Student: The target is acylphosphatase from Drosophilinae: MISKITKKPKLKQPATAISKSSTLASAPEDPKQIFSTVFEVFGTVQGVYFRKHTQSKAKQLGINGWCMNTKQGTVKGVIEGNLDKLNEMRHWLQHKGSPRSIIEKAVFSTNEPLPIHNFGTFTIRR

The starting minibinder is: QLTKKEKKKKKKKKNKRLMAYLRLLYAFYKPILDDLEAEAAAAGGATEEQEEDIAFAKKQLRKIKRQLKRLAAQ

Co-folded model of the target and the binder:
Amino acid sequence: MISKITKKPKLKQPATAISKSSTLASAPEDPKQIFSTVFEVFGTVQGVYFRKHTQSKAKQLGINGWCMNTKQGTVKGVIEGNLDKLNEMRHWLQHKGSPRSIIEKAVFSTNEPLPIHNFGTFTIRR
Amino acid sequence: QLTKKEKKKKKKKKNKRLMAYLRLLYAFYKPILDDLEAEAAAAGGATEEQEEDIAFAKKQLRKIKRQLKRLAAQ
């Protein structure tokens, strides 16, 4: 039987430091608030069904937007949705991708709150 | 609950942030359009698919410019 050794994290974070951190990506005031981010993914991401898997993942998460191959060998696009799902989509673009893809880097803009959706679904361009 | 002055300040700050976002989007879409048009020119003309993507990028840029103009007039 394991003797219980509770250890707390040494301290809760001091409250004052929290109020100014933009890295905490402000707790959503409104879970329906839509945010938008543009992105570009670098690596082996063309010719490996990356855009098709991106569309599938976006639809699974309820993310609207679009993506396309670029002549520089990257995939670019726009994703928009509520913050929780947008964070999941970004994680997927950074670390998962399609089965045969190799993601070297993914770059994103800051999140911008939108009053309304700009796109009705997630589409593949080119 | 907010005074008239506080409402005006809040709206002005919101518009400033939105204008900055629209400029970011312009910088995002403009190179996409330029690359698509250069690709089509190098190929001796645009395919149907390229024409659709060129038109899409142009539409986005027009919307952005229209929104920027509207916000600047406020």

Tutor: Every structure and binding outcome here is a computer prediction, not a measurement.

Student: The first mutant has Y21L and Y29H, both in the binder's first helix. Y21 hydrogen-bonds to target S36 and rests against E112, while Y29 packs against and hydrogen-bonds to target W66. What happens?

Tutor: It is predicted to bind far worse, with no reliable placement on the target. Leucine cannot hydrogen-bond through its side chain, and histidine has a shorter reach than tyrosine, so either could be responsible. The starting design remains the incumbent, the best so far.

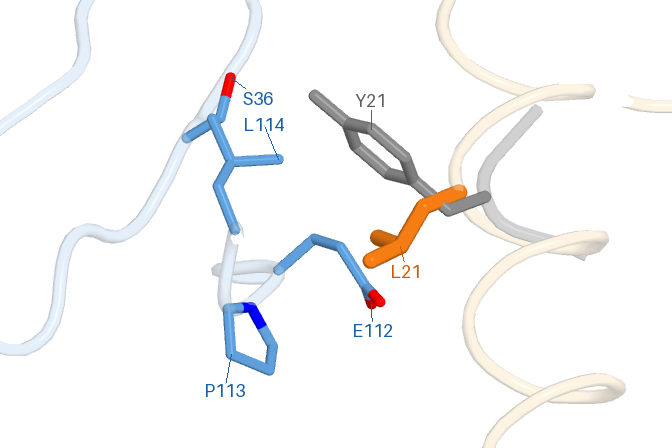
Y21L overlaid on the incumbent's pose near target S36, E112, P113 and L114, with the old side chain gray, the new one orange and target residues blue. Each close-up shows one of several predicted models, with close polar atoms joined by dashes; some don't hold up in repeat predictions, and the text doesn't count them.

Student: What about F56L? In the second helix, F56 lies against target W66, F119 and R125.

Tutor: The modelled interaction gets much weaker, and no convincing pose emerges. Leucine is still hydrophobic, so the likely loss is the broad, flat ring, which suits aromatic neighbors and an arginine.

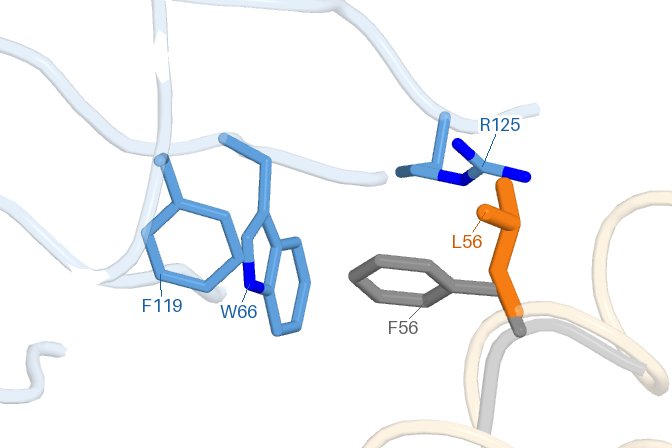
F56L overlaid near target W66, F119 and R125.

Student: And F28A? This first-helix phenylalanine nestles among target V38, W66, K76, G77 and V78.

Tutor: That is predicted to be severely damaging, leaving the binder's position uncertain. Those strand residues offer a largely nonpolar surface, including the lysine's hydrocarbon stem, and a methyl group probably covers too little of it.

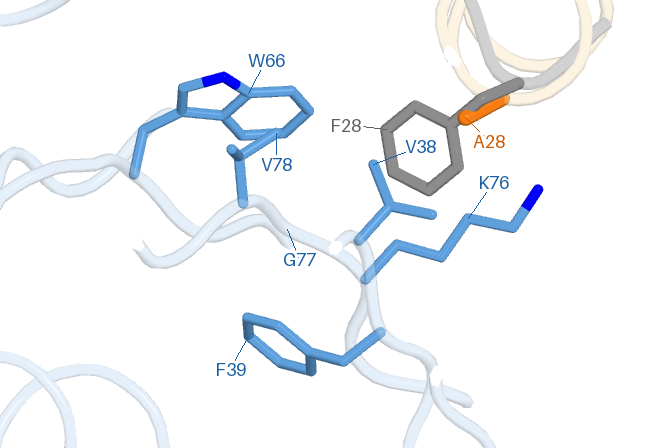
F28A overlaid near target V38, W66, K76, G77 and V78.

Student: Further along that helix, D35 hydrogen-bonds to Q72 in a target loop. How does D35P fare?

Tutor: Far worse in the prediction, with no dependable pose. Proline removes the hydrogen-bonding side chain, but it also tends to kink helices, so this need not mean the Q72 bond is essential.

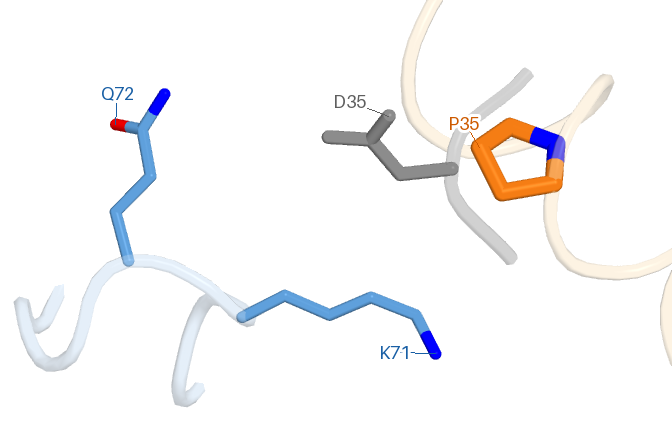
D35P beside target K71 and Q72.

Student: Next come R17S and K69A. R17, in the first helix, forms a salt bridge with target E112; K69, in the second, has no steady contact.

Tutor: Predicted binding falls sharply, and the model cannot settle on a complex. Serine is too short and lacks the charge to replace that bridge. I suspect R17S, although K69A cannot be cleared.

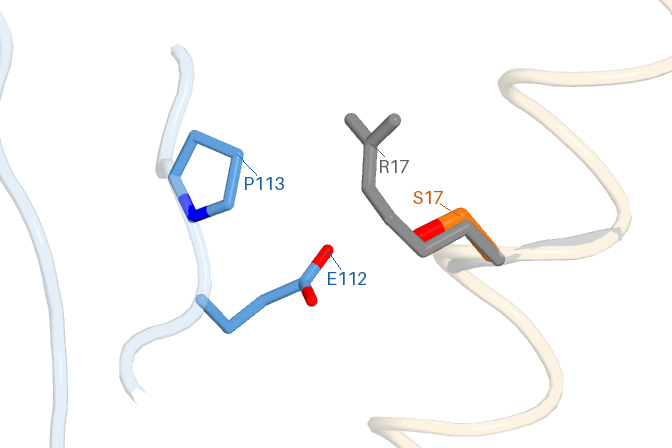
R17S overlaid near target E112 and P113.

Student: Suppose the binder swaps ring types, with Y21F and F28Y. Y21 bonds to target S36, and F28 covers the patch around V38 and V78.

Tutor: This mutant is predicted to bind much worse and has no trustworthy pose. Position 21 loses a hydroxyl that can hydrogen-bond, while position 28 gains one in greasy surroundings. Either could be costly.

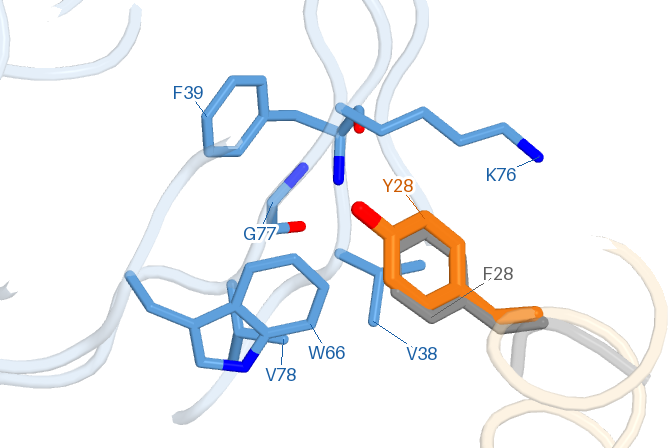
F28Y overlaid near target V38, W66, K76, G77 and V78.

Student: What of E39N with E49K? E39, in the first helix, makes a salt bridge with target R126, and E49, in the second, touches nothing consistently.

Tutor: The pair is predicted to be very damaging, and the docking becomes unreliable. Both edits remove negative charge, which might make the approach to target R125 and R126 less favorable, but their effects are not separated.

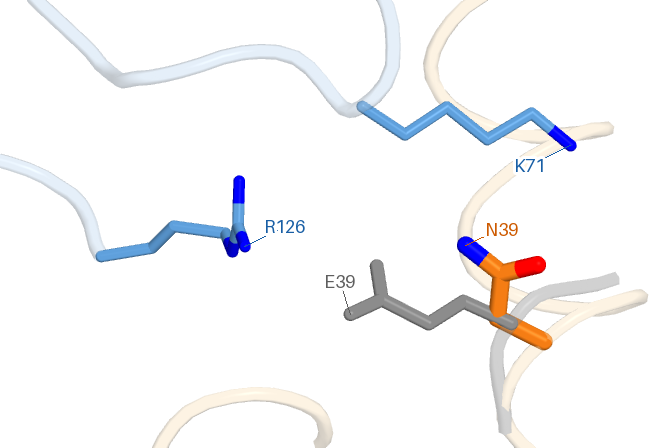
E39N overlaid near target K71 and R126.

Student: And E39Y alone, at that same bridge to target R126?

Tutor: The modelled interaction is far weaker, with no credible pose. This time position 39 is responsible, though the cause could be the lost charge, the bulky ring or both.

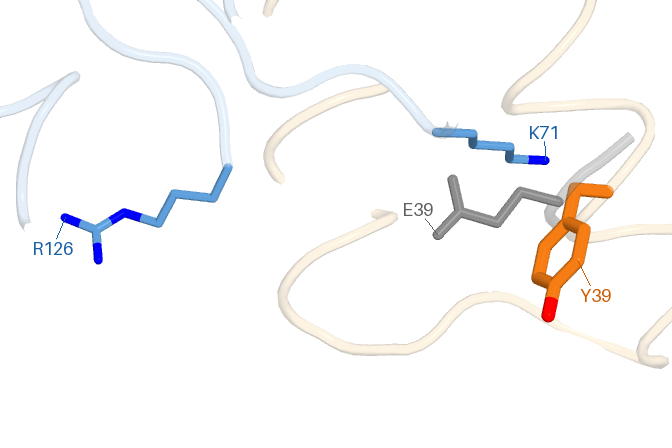
E39Y beside target K71 and R126.

Student: Now L18F and Y29P, in the first helix. L18 only grazes target E112, and Y29 leans on and bonds to W66.

Tutor: Binding is predicted to be much worse, and the binder finds no definite seat. Proline removes the ring and may distort the helix right beside F28. That makes it the likelier cause, but L18F is not tested alone.

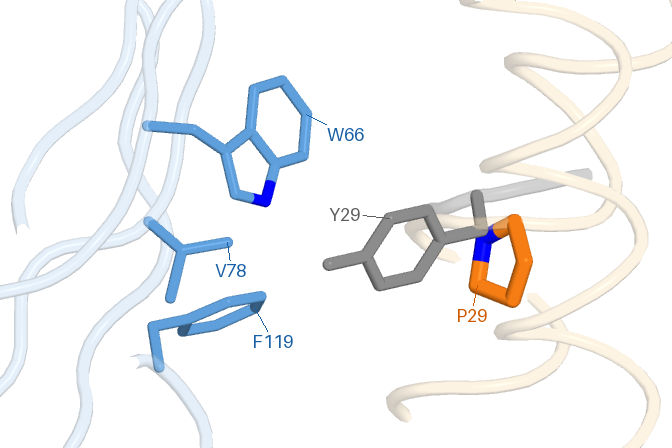
Y29P overlaid near target W66, V78 and F119.

Student: What if L36Y accompanies E39Y? Binder L36 brushes target R126, the salt-bridge partner of E39.

Tutor: The prediction is far below the incumbent's, without a firm pose. E39Y alone already does that, so we learn only that a tyrosine one turn away does not rescue it.

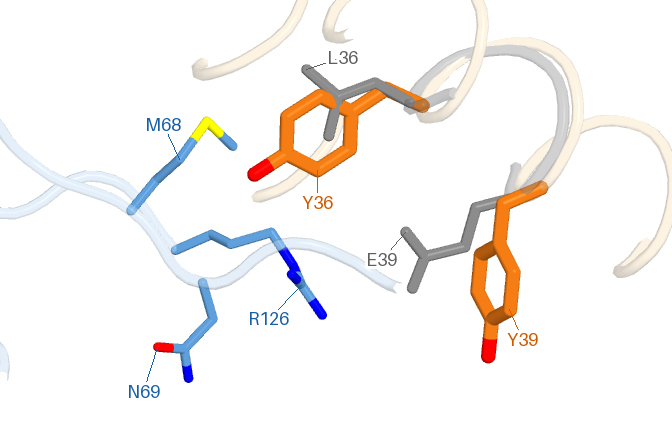
L36Y and E39Y overlaid near target M68, N69 and R126.

Student: How about R17A with F28N? R17 pairs with target E112, and F28 sits on the nonpolar strand surface.

Tutor: The modelled interaction weakens drastically, leaving no clear arrangement. Alanine cannot form the salt bridge, and asparagine puts a small polar amide where a large hydrophobic ring was. Both plausibly contribute.

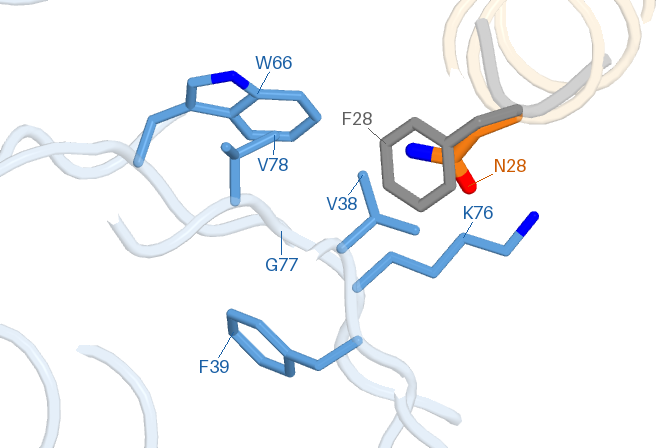
F28N overlaid near target V38, W66, K76, G77 and V78.

Student: Then R17S with E49D? The arginine bridges to target E112, and the glutamate has no lasting partner.

Tutor: It is predicted to bind far worse, with its placement unresolved. E49D keeps its charge, and R17S has now fared badly with different companions, which strengthens the suspicion that the arginine matters.

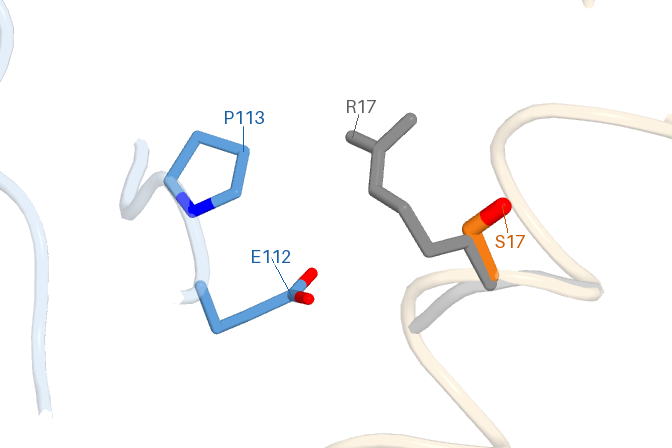
R17S overlaid near target E112 and P113.

Student: And R17P with F28H, at the E112 salt bridge and the patch around target V38?

Tutor: These are predicted to be highly damaging together, and no pose is convincing. Proline sacrifices the charge and may strain the helix. Histidine keeps a ring, but a smaller, more polar one that probably suits the patch less well.

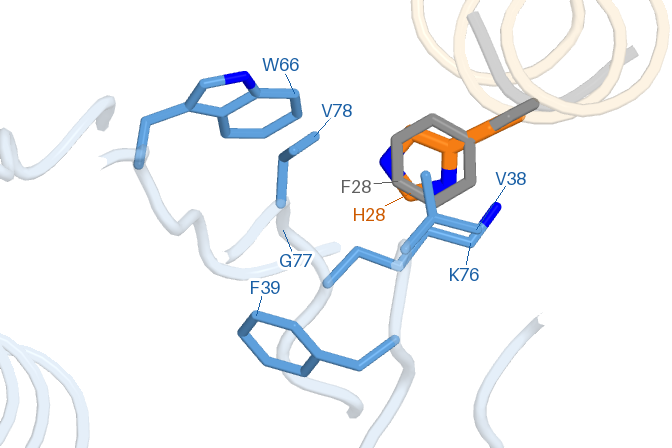
F28H overlaid near target V38, W66, K76, G77 and V78.

Student: Next are Y29M and D53Q. Y29 packs and hydrogen-bonds with target W66. D53, in the second helix, forms a salt bridge with target R125 and a hydrogen bond to the backbone of R126.

Tutor: This mutant is predicted to bind worse, and it adopts a different pose. M29 still touches W66 but loses the hydrogen bond. Q53 leaves its old partners, bonding to target R51 and resting on M68. The lost bond at 29 or the longer side chain at 53 might explain the move. The starting design is still the incumbent.

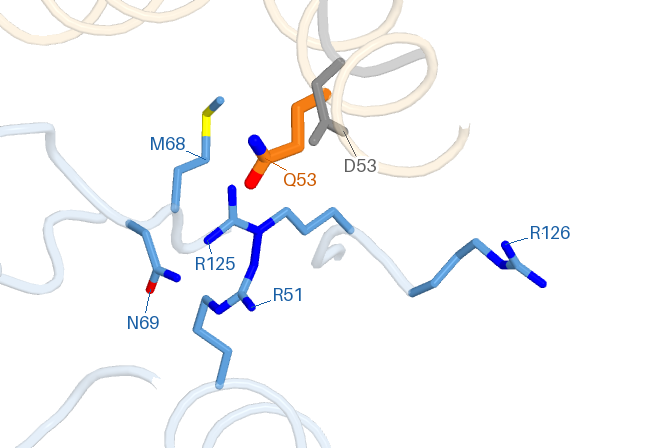
D53Q with target R51, M68, N69, R125 and R126.

Student: What about E48K and A57I? Both are in the second helix, and neither old residue contacts the target steadily.

Tutor: The modelled interaction gets stronger, so this becomes the incumbent. The pose shifts, I57 reaches target W66, and binder D53 now also packs against R125. K48 still has no steady partner. Extra hydrophobic contact with the tryptophan is a plausible reason, though the gain belongs to the pair.

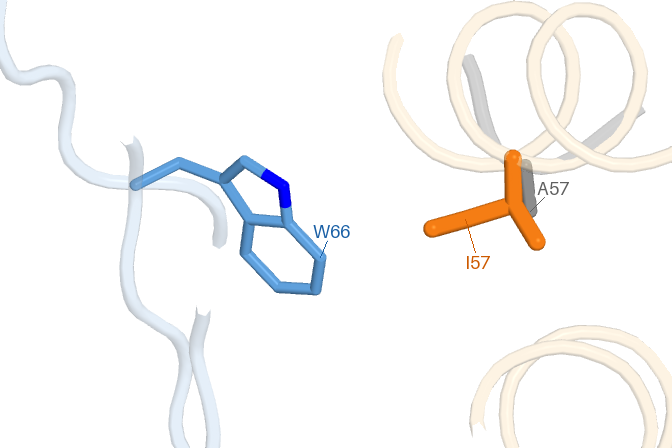
A57I beside target W66.

Student: On that incumbent, what does F56Y do? F56 is the ring against target W66, F119 and R125.

Tutor: It is predicted to bind much worse, with no reliable pose, and is dropped. The added hydroxyl may be crowded or buried without a partner. Taken with F56L, this suggests a site closely fitted to phenylalanine.

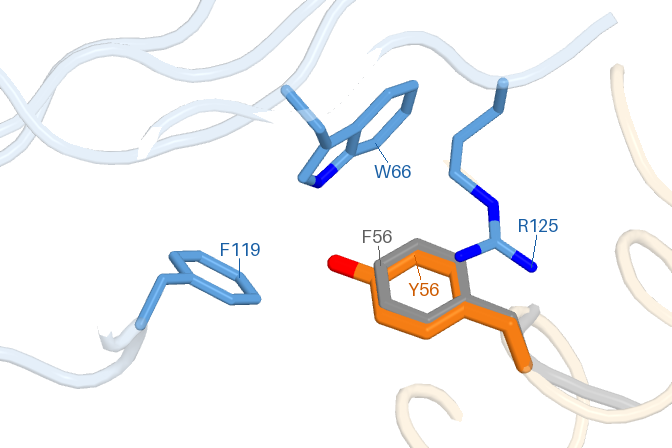
F56Y overlaid near target W66, F119 and R125.

Student: And D53N? D53 packs against target R125, forms a salt bridge with it, and bonds to the R126 backbone.

Tutor: That is predicted to be advantageous, and it is carried forward. N53 hydrogen-bonds to R125 and keeps the backbone bond. Elsewhere, binder L18 meets target P115, and Y21 adds packing and a backbone bond with S36. Meanwhile D35 loses target Q72, and both L36 and E39 lose R126.

Asparagine keeps aspartate's length, unlike glutamine, so reach may matter more than charge here, with the first helix perhaps settling better. Evidently the E39 salt bridge is dispensable in this design.

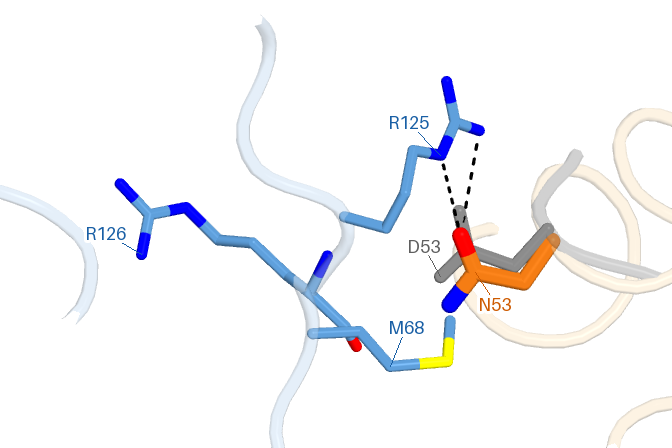
D53N with target M68, R125 and R126.

Student: Now E49D and L61M, in the second helix. In this incumbent E49 lies against target R126, while L61 has no steady contact.

Tutor: The mutant is predicted to bind better and takes over as incumbent. D49 only skims R126, and M61 has no steady target contact. Binder D35 regains its bond to Q72, while R17 and Y21 lose bonds to the backbones of target N111 and S36, respectively. These contacts do not explain the gain, and neither edit can be singled out.

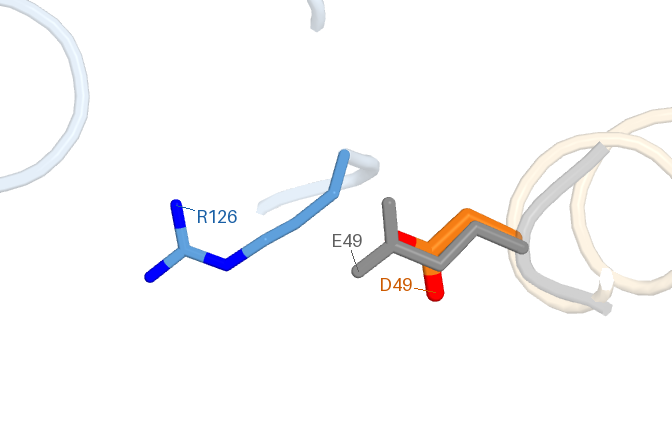
E49D beside target R126.

Student: What about F28Y with Y29R? F28 covers the target's nonpolar strands, and Y29 rests on and bonds to W66.

Tutor: Predicted binding drops steeply, and no pose is dependable, so the incumbent stays. A hydroxyl on the greasy patch and a flexible, charged chain in place of a ring could each disturb the packing around W66.

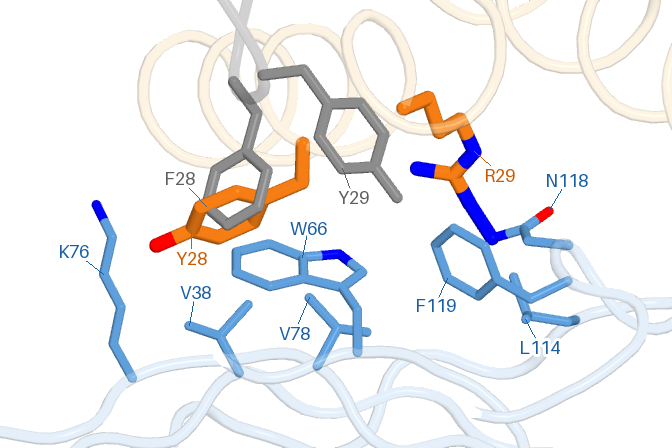
F28Y and Y29R with target V38, W66, K76, V78, L114, N118 and F119.

Student: Which design is best overall?

Tutor: The one carrying E48K, E49D, D53N, A57I and L61M. It is predicted to bind far better than the start, with a confidently modelled interface: QLTKKEKKKKKKKKNKRLMAYLRLLYAFYKPILDDLEAEAAAAGGATKDQEENIAFIKKQMRKIKRQLKRLAAQ

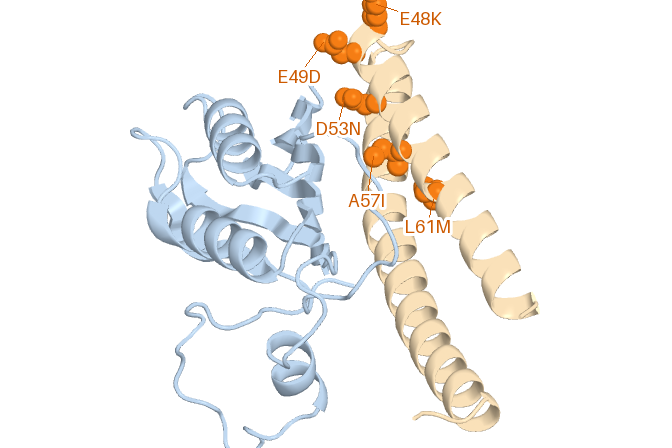
The final complex, with the target pale blue, the binder pale orange and side chains that differ from the start as orange spheres.

Student: So what does this target want from a binder?

Tutor: The predictions favor hydrophobic packing around target W66. That means phenylalanine at binder position 28, over V38 and V78, and at 56, against W66, F119 and R125. Tyrosine at 29 and isoleucine at 57 add to that cluster, with binder L24, I32 and Q60 on nearby target surface.

Around it, they favor arginine at 17 for target E112, tyrosine at 21 for S36 and the T37 backbone, aspartate at 35 for K71 and Q72, and a short, neutral asparagine at 53 for R125. Positions 17, 21, 29 and 57 change only alongside other edits, so those preferences are less certain.

They argue against prolines in the first helix, tyrosine at 39, and shrinking either phenylalanine or making it more polar.